Mutating a minibinder against a bacterial nucleotidyltransferase domain

The target is a bacterial nucleotidyltransferase domain-containing protein.

Target sequence: MKTCIVPLFTELISIAMKTVGLAEPLRDALAPLAAKITAAFAYGSVAKRSDTAISNIDLMVISDSVIYADVYAALEPVSSRLGRTVNPTVYRRQQLARRVKKGAAFTTRVLQQPKIWLIGSEDVLPA

Starting binder, 86 residues: DIREILIEIVELLLENVDDLRKLVRQIKFILERRVKKFKKKNKGGDDDDDITEALLEFVDKITDAMEDILDAIEAPLAKIKKWLQQ

Modelled complex:
């Protein structure tokens, strides 16, 4: 029993994550940075509920102080544990606002999609 | 039939733009890591934090410019795709 517990536990955790959603493990991965993150959400196929078990997980992170490398490093363990690539995009608030104002294609496309909020809410996004 | 072929071409081009965005993010990761490595190697005074922040801002401006170029490519392709699908 004990020699089989570690691999069985990993499989049970993976099944539970697929059945209850991805928000909690992603939120937990970002927790060490959460005080510095204004908002974070998942979008794309995961948020539209059209993803498969191997689909990428797309995140938008808004922070004035956290850099892309720090976010990427924080997400690597959960990406490995889920067996799914987590693709963050990190913008400062003013950077996001500039892109929204000019109608930048990527930003417009992302903000028009359904979102799974990890940190913050729609209220912090530019109009 | 021609419409379907054109849609497939536009979708392939949009996928390539997404791949280039991932490349820009990889470039950003590498550059940010090298700036942090530079700070660690040249550790001395508080002025190093100002230099590090300036270098990180420069990385951000360069990658932001790369993203602007990709957005300029994506926008007309997305409009053409929408037009073809009506």
């Amino acid at each position: 029993m004990k020699t089989c517990i570690v691999p069985l536990f990993t499989e049970l955790i993976s099944i539970a994550m697929k059945t209850v959603g991805l928000a909690e493990p992603l939120r937990d991965a970002l927790a060490p940075l959460a005080a510095k993150i204004t908002a974070a959400f998942a979008y794309g196929s995961v948020a539209k509920r059209s993803d498969t078990a191997i689909s990428n997980i797309d995140l938008m992170v808004i922070s004035d102080s956290v850099i892309y490398a720090d976010v990427y490093a924080a997400l690597e363990p959960v990406s490995s544990r889920l067996g799914r690539t987590v693709n963050p995009t990190v913008y400062r608030r003013q950077q996001l606002a500039r892109r929204v104002k000019k109608g930048a294609a990527f930003t417009t496309r992302v903000l028009q999609q359904p979102k799974i909020w990890l940190i913050g809410s729609e209220d912090v996004l530019p109009a | 039939d021609i419409r379907e072929i054109l849609i497939e071409i536009v979708e392939l081009l949009l996928e390539n733009v997404d791949d280039l965005r991932k490349l820009v993010r990889q470039i950003k990761f590498i550059l940010e890591r090298r700036v942090k490595k530079f700070k660690k190697k040249n550790k001395g005074g508080d002025d190093d934090d100002d230099i590090t922040e300036a270098l990180l801002e420069f990385v951000d401006k360069i990658t932001d410019a790369m993203e602007d170029i990709l957005d300029a490519i994506e926008a007309p392709l997305a409009k053409i795709k929408k037009w073809l699908q009506q």

All structures and mutation effects here were computed, not measured.

The first step, L56->V/D71->N, was predicted to make a far weaker binder than the starting design. L56 had rested against the target's I67. D71 had formed a salt bridge with the target's R99, nestled against A104 and A105, and hydrogen-bonded to the backbone of F106. The variant could not be placed reliably, and either mutation might have been responsible.

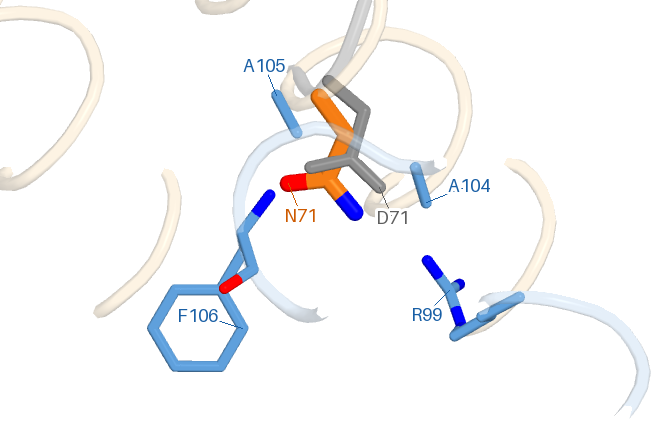
D71->N overlaid on the earlier pose near the target's R99, A104, A105 and F106, with the old side chain gray, the new one orange and target residues blue. In every panel, a dashed line is a polar contact in that particular model; some don't hold up in repeat predictions, and the text doesn't count them.

With E32->D/D64->P, predicted recognition deteriorated sharply, leaving no dependable pose. E32 had hydrogen-bonded to the backbone of the target's Y68 and A69, while D64 had paired with its R98 and R99. Aspartate may have been too short, and proline both removes a charge and tends to break helices.

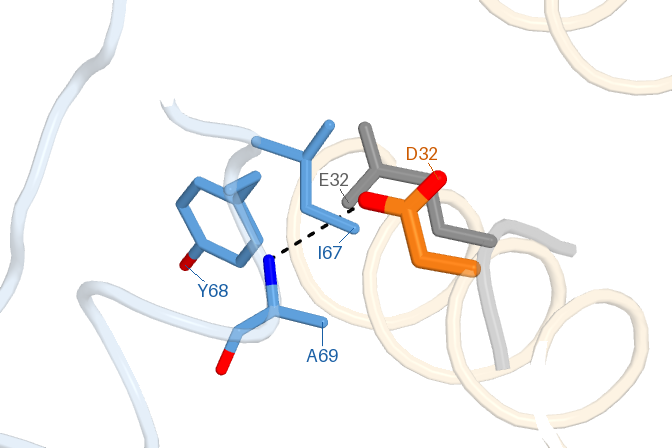
E32->D beside the target's I67, Y68 and A69.

The R21->W/R25->W variant engaged the target far less strongly in the prediction. In the binder's first helix, W21 still touched the target's F106 and W25 its Y68, but R25's hydrogen bond to T89 was gone. The binder's D71 also lost contact with the target's A105, so the bulky rings may have disturbed the fit.

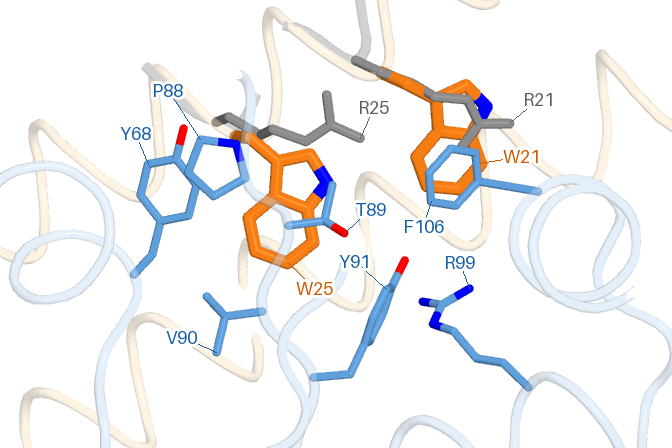
R21->W/R25->W near the target's Y68, T89 and F106.

Next came F29->L/R33->I, and predicted binding held about steady. Leucine covered the target's Y68, A69 and Y72 as phenylalanine had, suggesting that an aromatic ring was optional. R33 had only grazed A69, and I33 made no lasting contact. Neither mutation was kept.

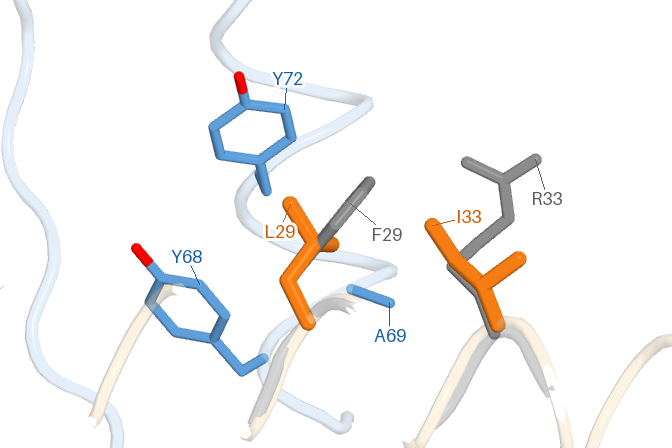
F29->L/R33->I near the target's Y68, A69 and Y72.

K22->Q/D71->L was expected to bind much more weakly, and its placement was uncertain. K22 had no regular partner on the target, which made D71 the likelier cause. A leucine side chain can form neither a salt bridge nor a hydrogen bond.

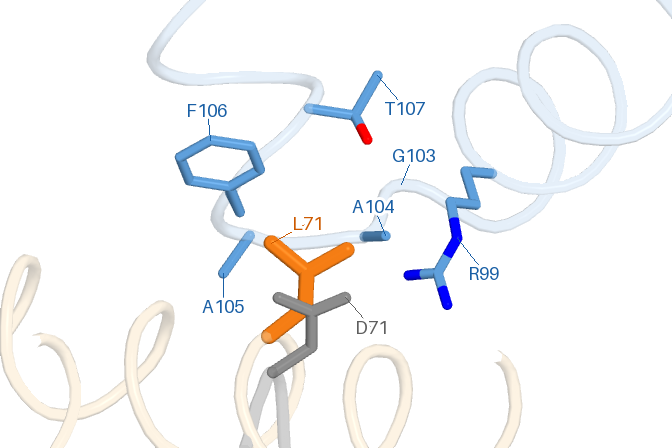
D71->L overlaid on the earlier pose, by the target's R99, A104, A105 and F106.

R25->N gave a stronger predicted binder. Like arginine, asparagine lay against the target's Y68, but it hydrogen-bonded to the backbone of P88 where arginine had bonded to T89. A compact amide apparently suited this spot, even though the binder's D68 lost its salt bridge to the target's R98. This became the best design so far and the basis for the next step.

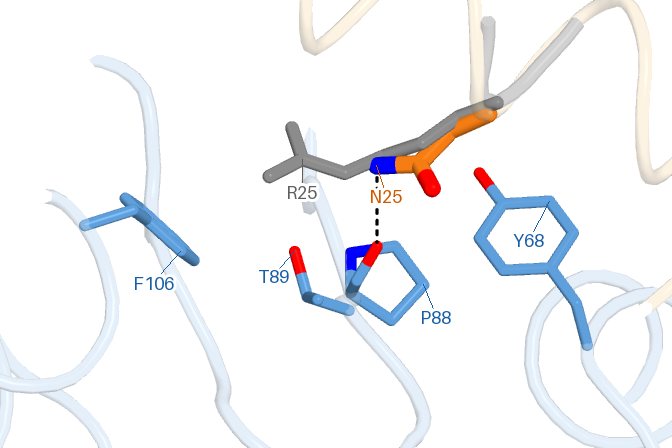
R25->N among the target's Y68, P88, T89 and F106.

Once D71->F was made, predicted recognition fell steeply and no convincing pose remained. This lone mutation showed how much depended on position 71 in the second helix. Aspartate probably fitted because it is small and can both pair with the target's R99 and accept a backbone hydrogen bond from F106.

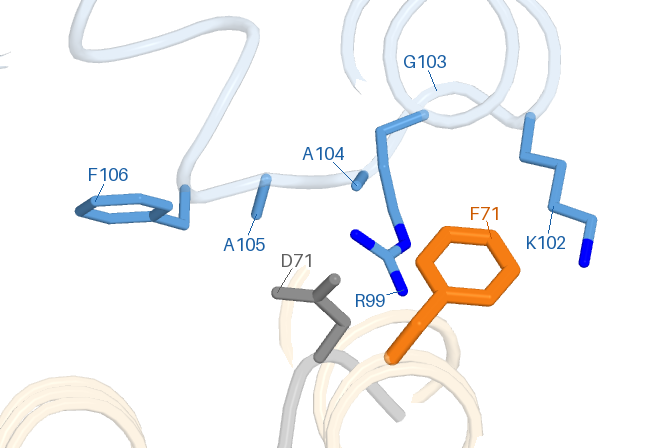
D71->F by the target's R99, A104, A105 and F106.

The N25->G/D71->Y variant was modelled as engaging far less strongly than the best design so far, with no trustworthy placement. Glycine removed the amide that reached the target's P88 and may have loosened the helix. Tyrosine again put a large, uncharged ring in place of D71.

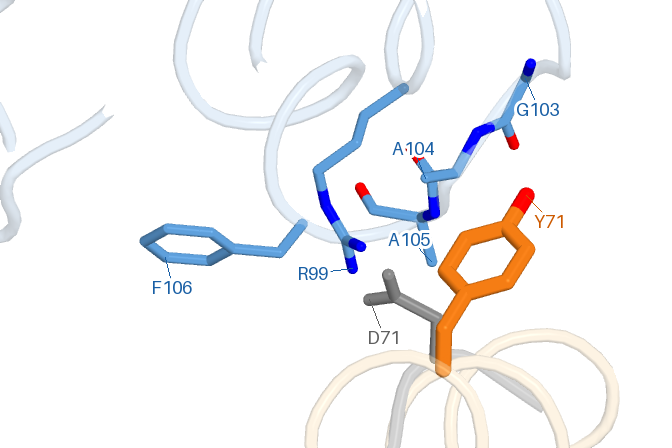
D71->Y overlaid on the earlier pose, near the target's R99, A105 and F106.

With E32->L/K36->L, computed binding dropped heavily and the pose was unresolved. Leucines might seem good company for the target's I67, which both original residues touched. But they could not reproduce E32's hydrogen bonds to the target backbone or K36's salt bridge with the target's D70.

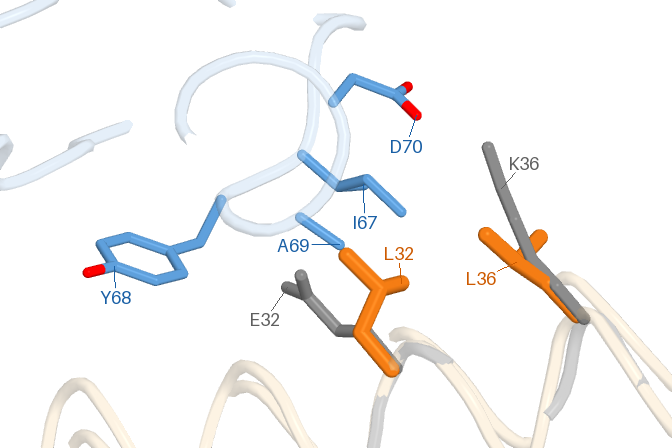
E32->L/K36->L overlaid on the earlier pose, beside the target's I67, Y68, A69 and D70.

E32->Y was predicted to bind more weakly. Tyrosine lay against the target's I67 and R92, giving up the backbone bonds to Y68 and A69. The binder seemed to shift: N25 and K28 gained hydrogen bonds to the backbone of the target's V90, while K28 left Y68, F29 left Y72 and D71 left A104. The new contacts apparently did not make up for the old.

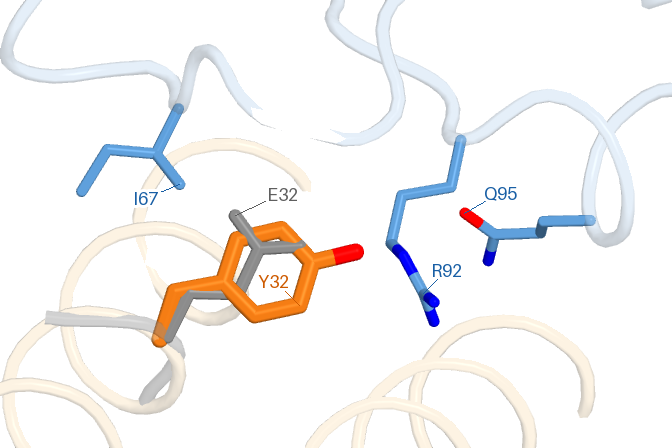
E32->Y near the target's I67, R92 and Q95, with the old binder overlaid on the new pose.

N25->Q/E32->Q also made a weaker predicted binder. The longer Q25 still touched the target's Y68 but missed the bond to P88. Q32 kept the backbone bonds to Y68 and A69, though it lost its snug contact with Y68, and a neutral amide generally accepts such bonds less strongly than a carboxylate. Either change could have mattered.

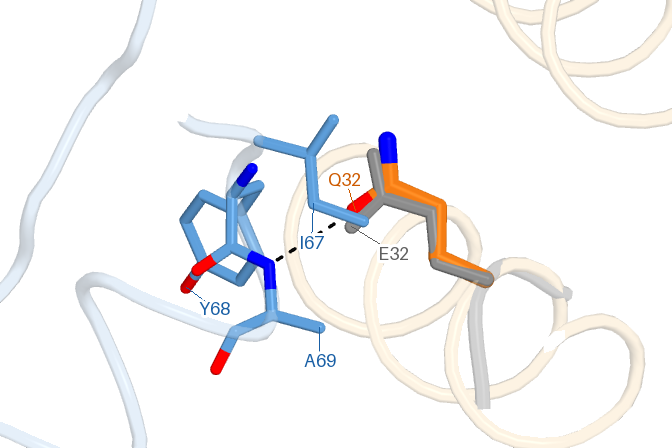
E32->Q beside the target's I67, Y68 and A69.

After K28->D/E32->P, predicted recognition was much poorer, and the binder had no reliable position. Aspartate lacks the long carbon chain that K28 had laid against the target's Y68. Proline removed E32's hydrogen-bonding group and probably strained the first helix.

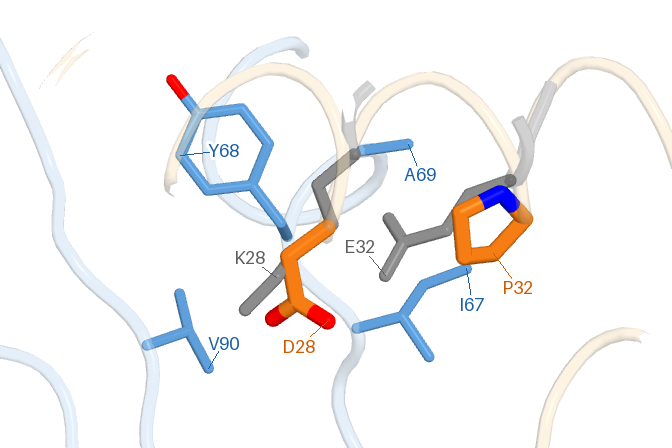
K28->D/E32->P overlaid on the earlier pose, near the target's I67, Y68, A69 and V90.

The F29->L/D60->S variant was computed to engage about as strongly as the best design so far. L29 again covered the target's Y68, A69 and Y72. Serine dropped D60's salt bridge to the target's R92, but the binder's E57 picked it up, perhaps offsetting the loss. The mutations were not carried forward.

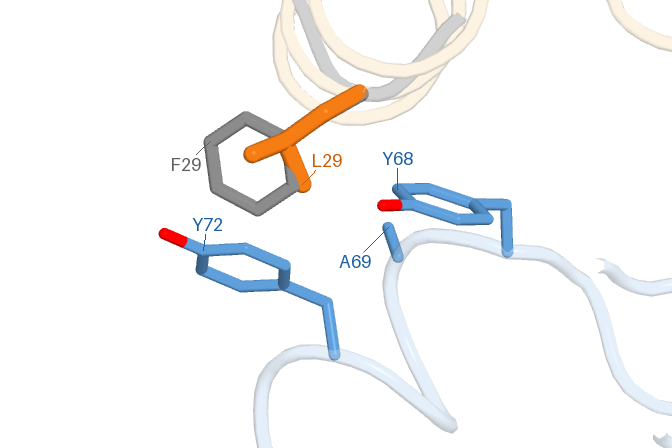
F29->L against the target's Y68, A69 and Y72.

With N25->D, predicted binding declined. Aspartate is nearly the same shape as asparagine and still touched the target's Y68, but it cannot donate a hydrogen bond to a backbone carbonyl. That probably explains why the link to P88 vanished. A new salt bridge from the binder's E53 to the target's R92 did not rescue it.

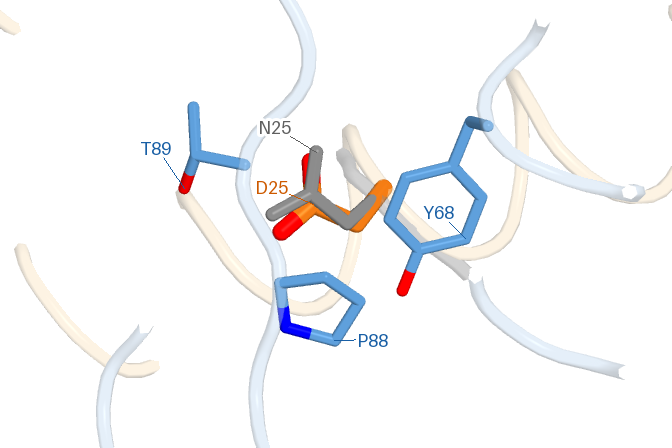
N25->D near the target's Y68, P88 and T89.

L56->Y/D64->E was expected to bind more strongly. Y56 rested on the target's I67 as leucine had, and E64 kept the salt bridges to R98 and R99 while losing a hydrogen bond to Q95. These contacts do not explain the gain, and neither mutation was tested alone. Both joined N25 in the new best design so far.

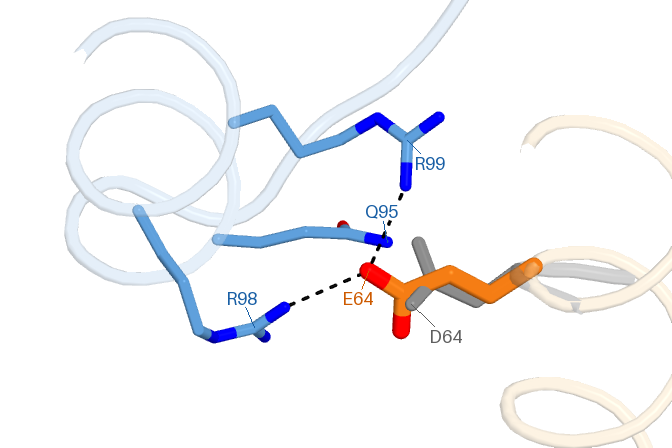
D64->E near the target's Q95, R98 and R99.

I30->K/E67->Q gave a weaker predicted binder. Position 30 had no consistent target contact before or after. E67 had leaned on and hydrogen-bonded to the target's Y91 and formed a salt bridge with R99, whereas Q67 merely brushed R99. The lost charge was a plausible cause, though K30 could have affected the binder's fold.

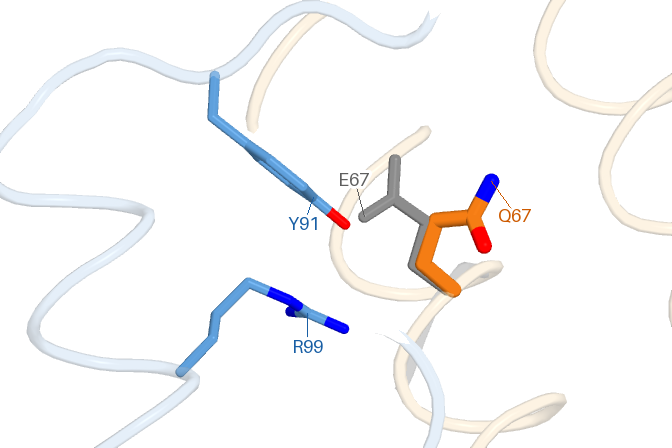
E67->Q near the target's Y91 and R99.

When D60->H/E67->Q was made, predicted recognition worsened. H60 touched the target's R92 and Q95 but formed no salt bridge, and Q67 left Y91 and R99 to hydrogen-bond with Q95. The binder's E64 traded its salt bridge to R99 for a backbone hydrogen bond, while K22 lost the target's N87 and D71 lost A105. Removing acids from this basic patch seemed to unsettle the wider interface.

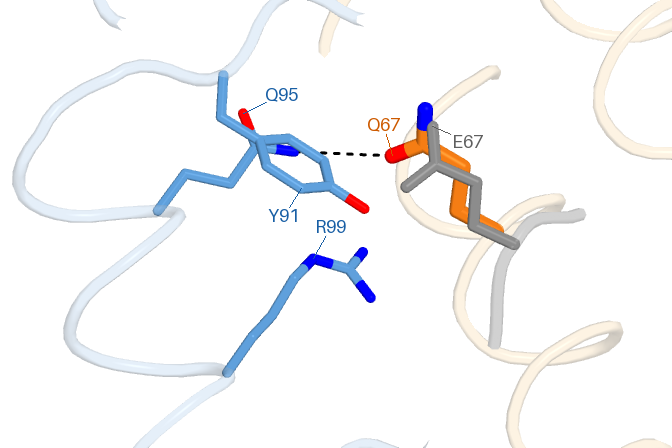
E67->Q among the target's Y91, Q95 and R99.

The best design overall carried R25->N/L56->Y/D64->E. It was predicted to bind far better than the start, with a confidently modelled interface.

Final sequence: DIREILIEIVELLLENVDDLRKLVNQIKFILERRVKKFKKKNKGGDDDDDITEALYEFVDKITEAMEDILDAIEAPLAKIKKWLQQ

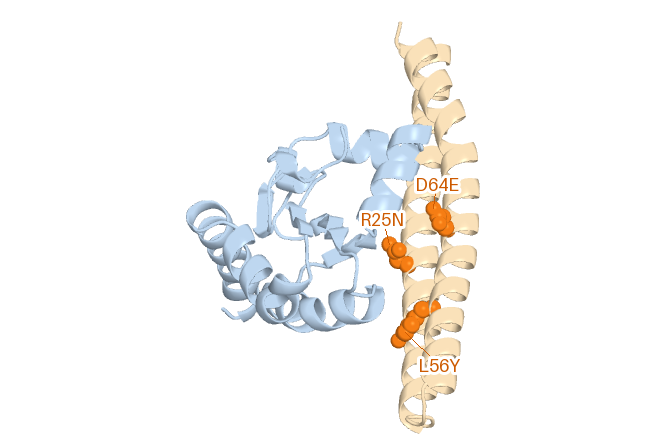
The final complex, with the target pale blue, the binder pale orange and the side chains from R25->N/L56->Y/D64->E as orange spheres.

The predictions favor an acidic second helix facing the target's R92, R98, R99, K102 and R109, supplied here by the binder's D60, E64, E67, D68, D71 and E74. D71 looked especially important, since every variant replacing it fared far worse, although only phenylalanine was tested alone. Both variants that neutralized E67 also scored as weaker predicted binders. D60 appeared more dispensable when a neighboring acid could stand in.

On the first helix, the predictions favor glutamate at 32 to meet the backbone of the target's Y68 and A69, and asparagine at 25, a short hydrogen-bond donor that reached P88 and, in the final model, T89. Binder position 29 suited a hydrophobic side chain, phenylalanine or leucine, against the target's Y68, A69 and Y72. Tyrosine at 56, paired with E64, was favored beside the target's I67. The models argue against prolines within the helices, and against trading the polar anchors at 25, 32 and 71 for bulky or greasy side chains.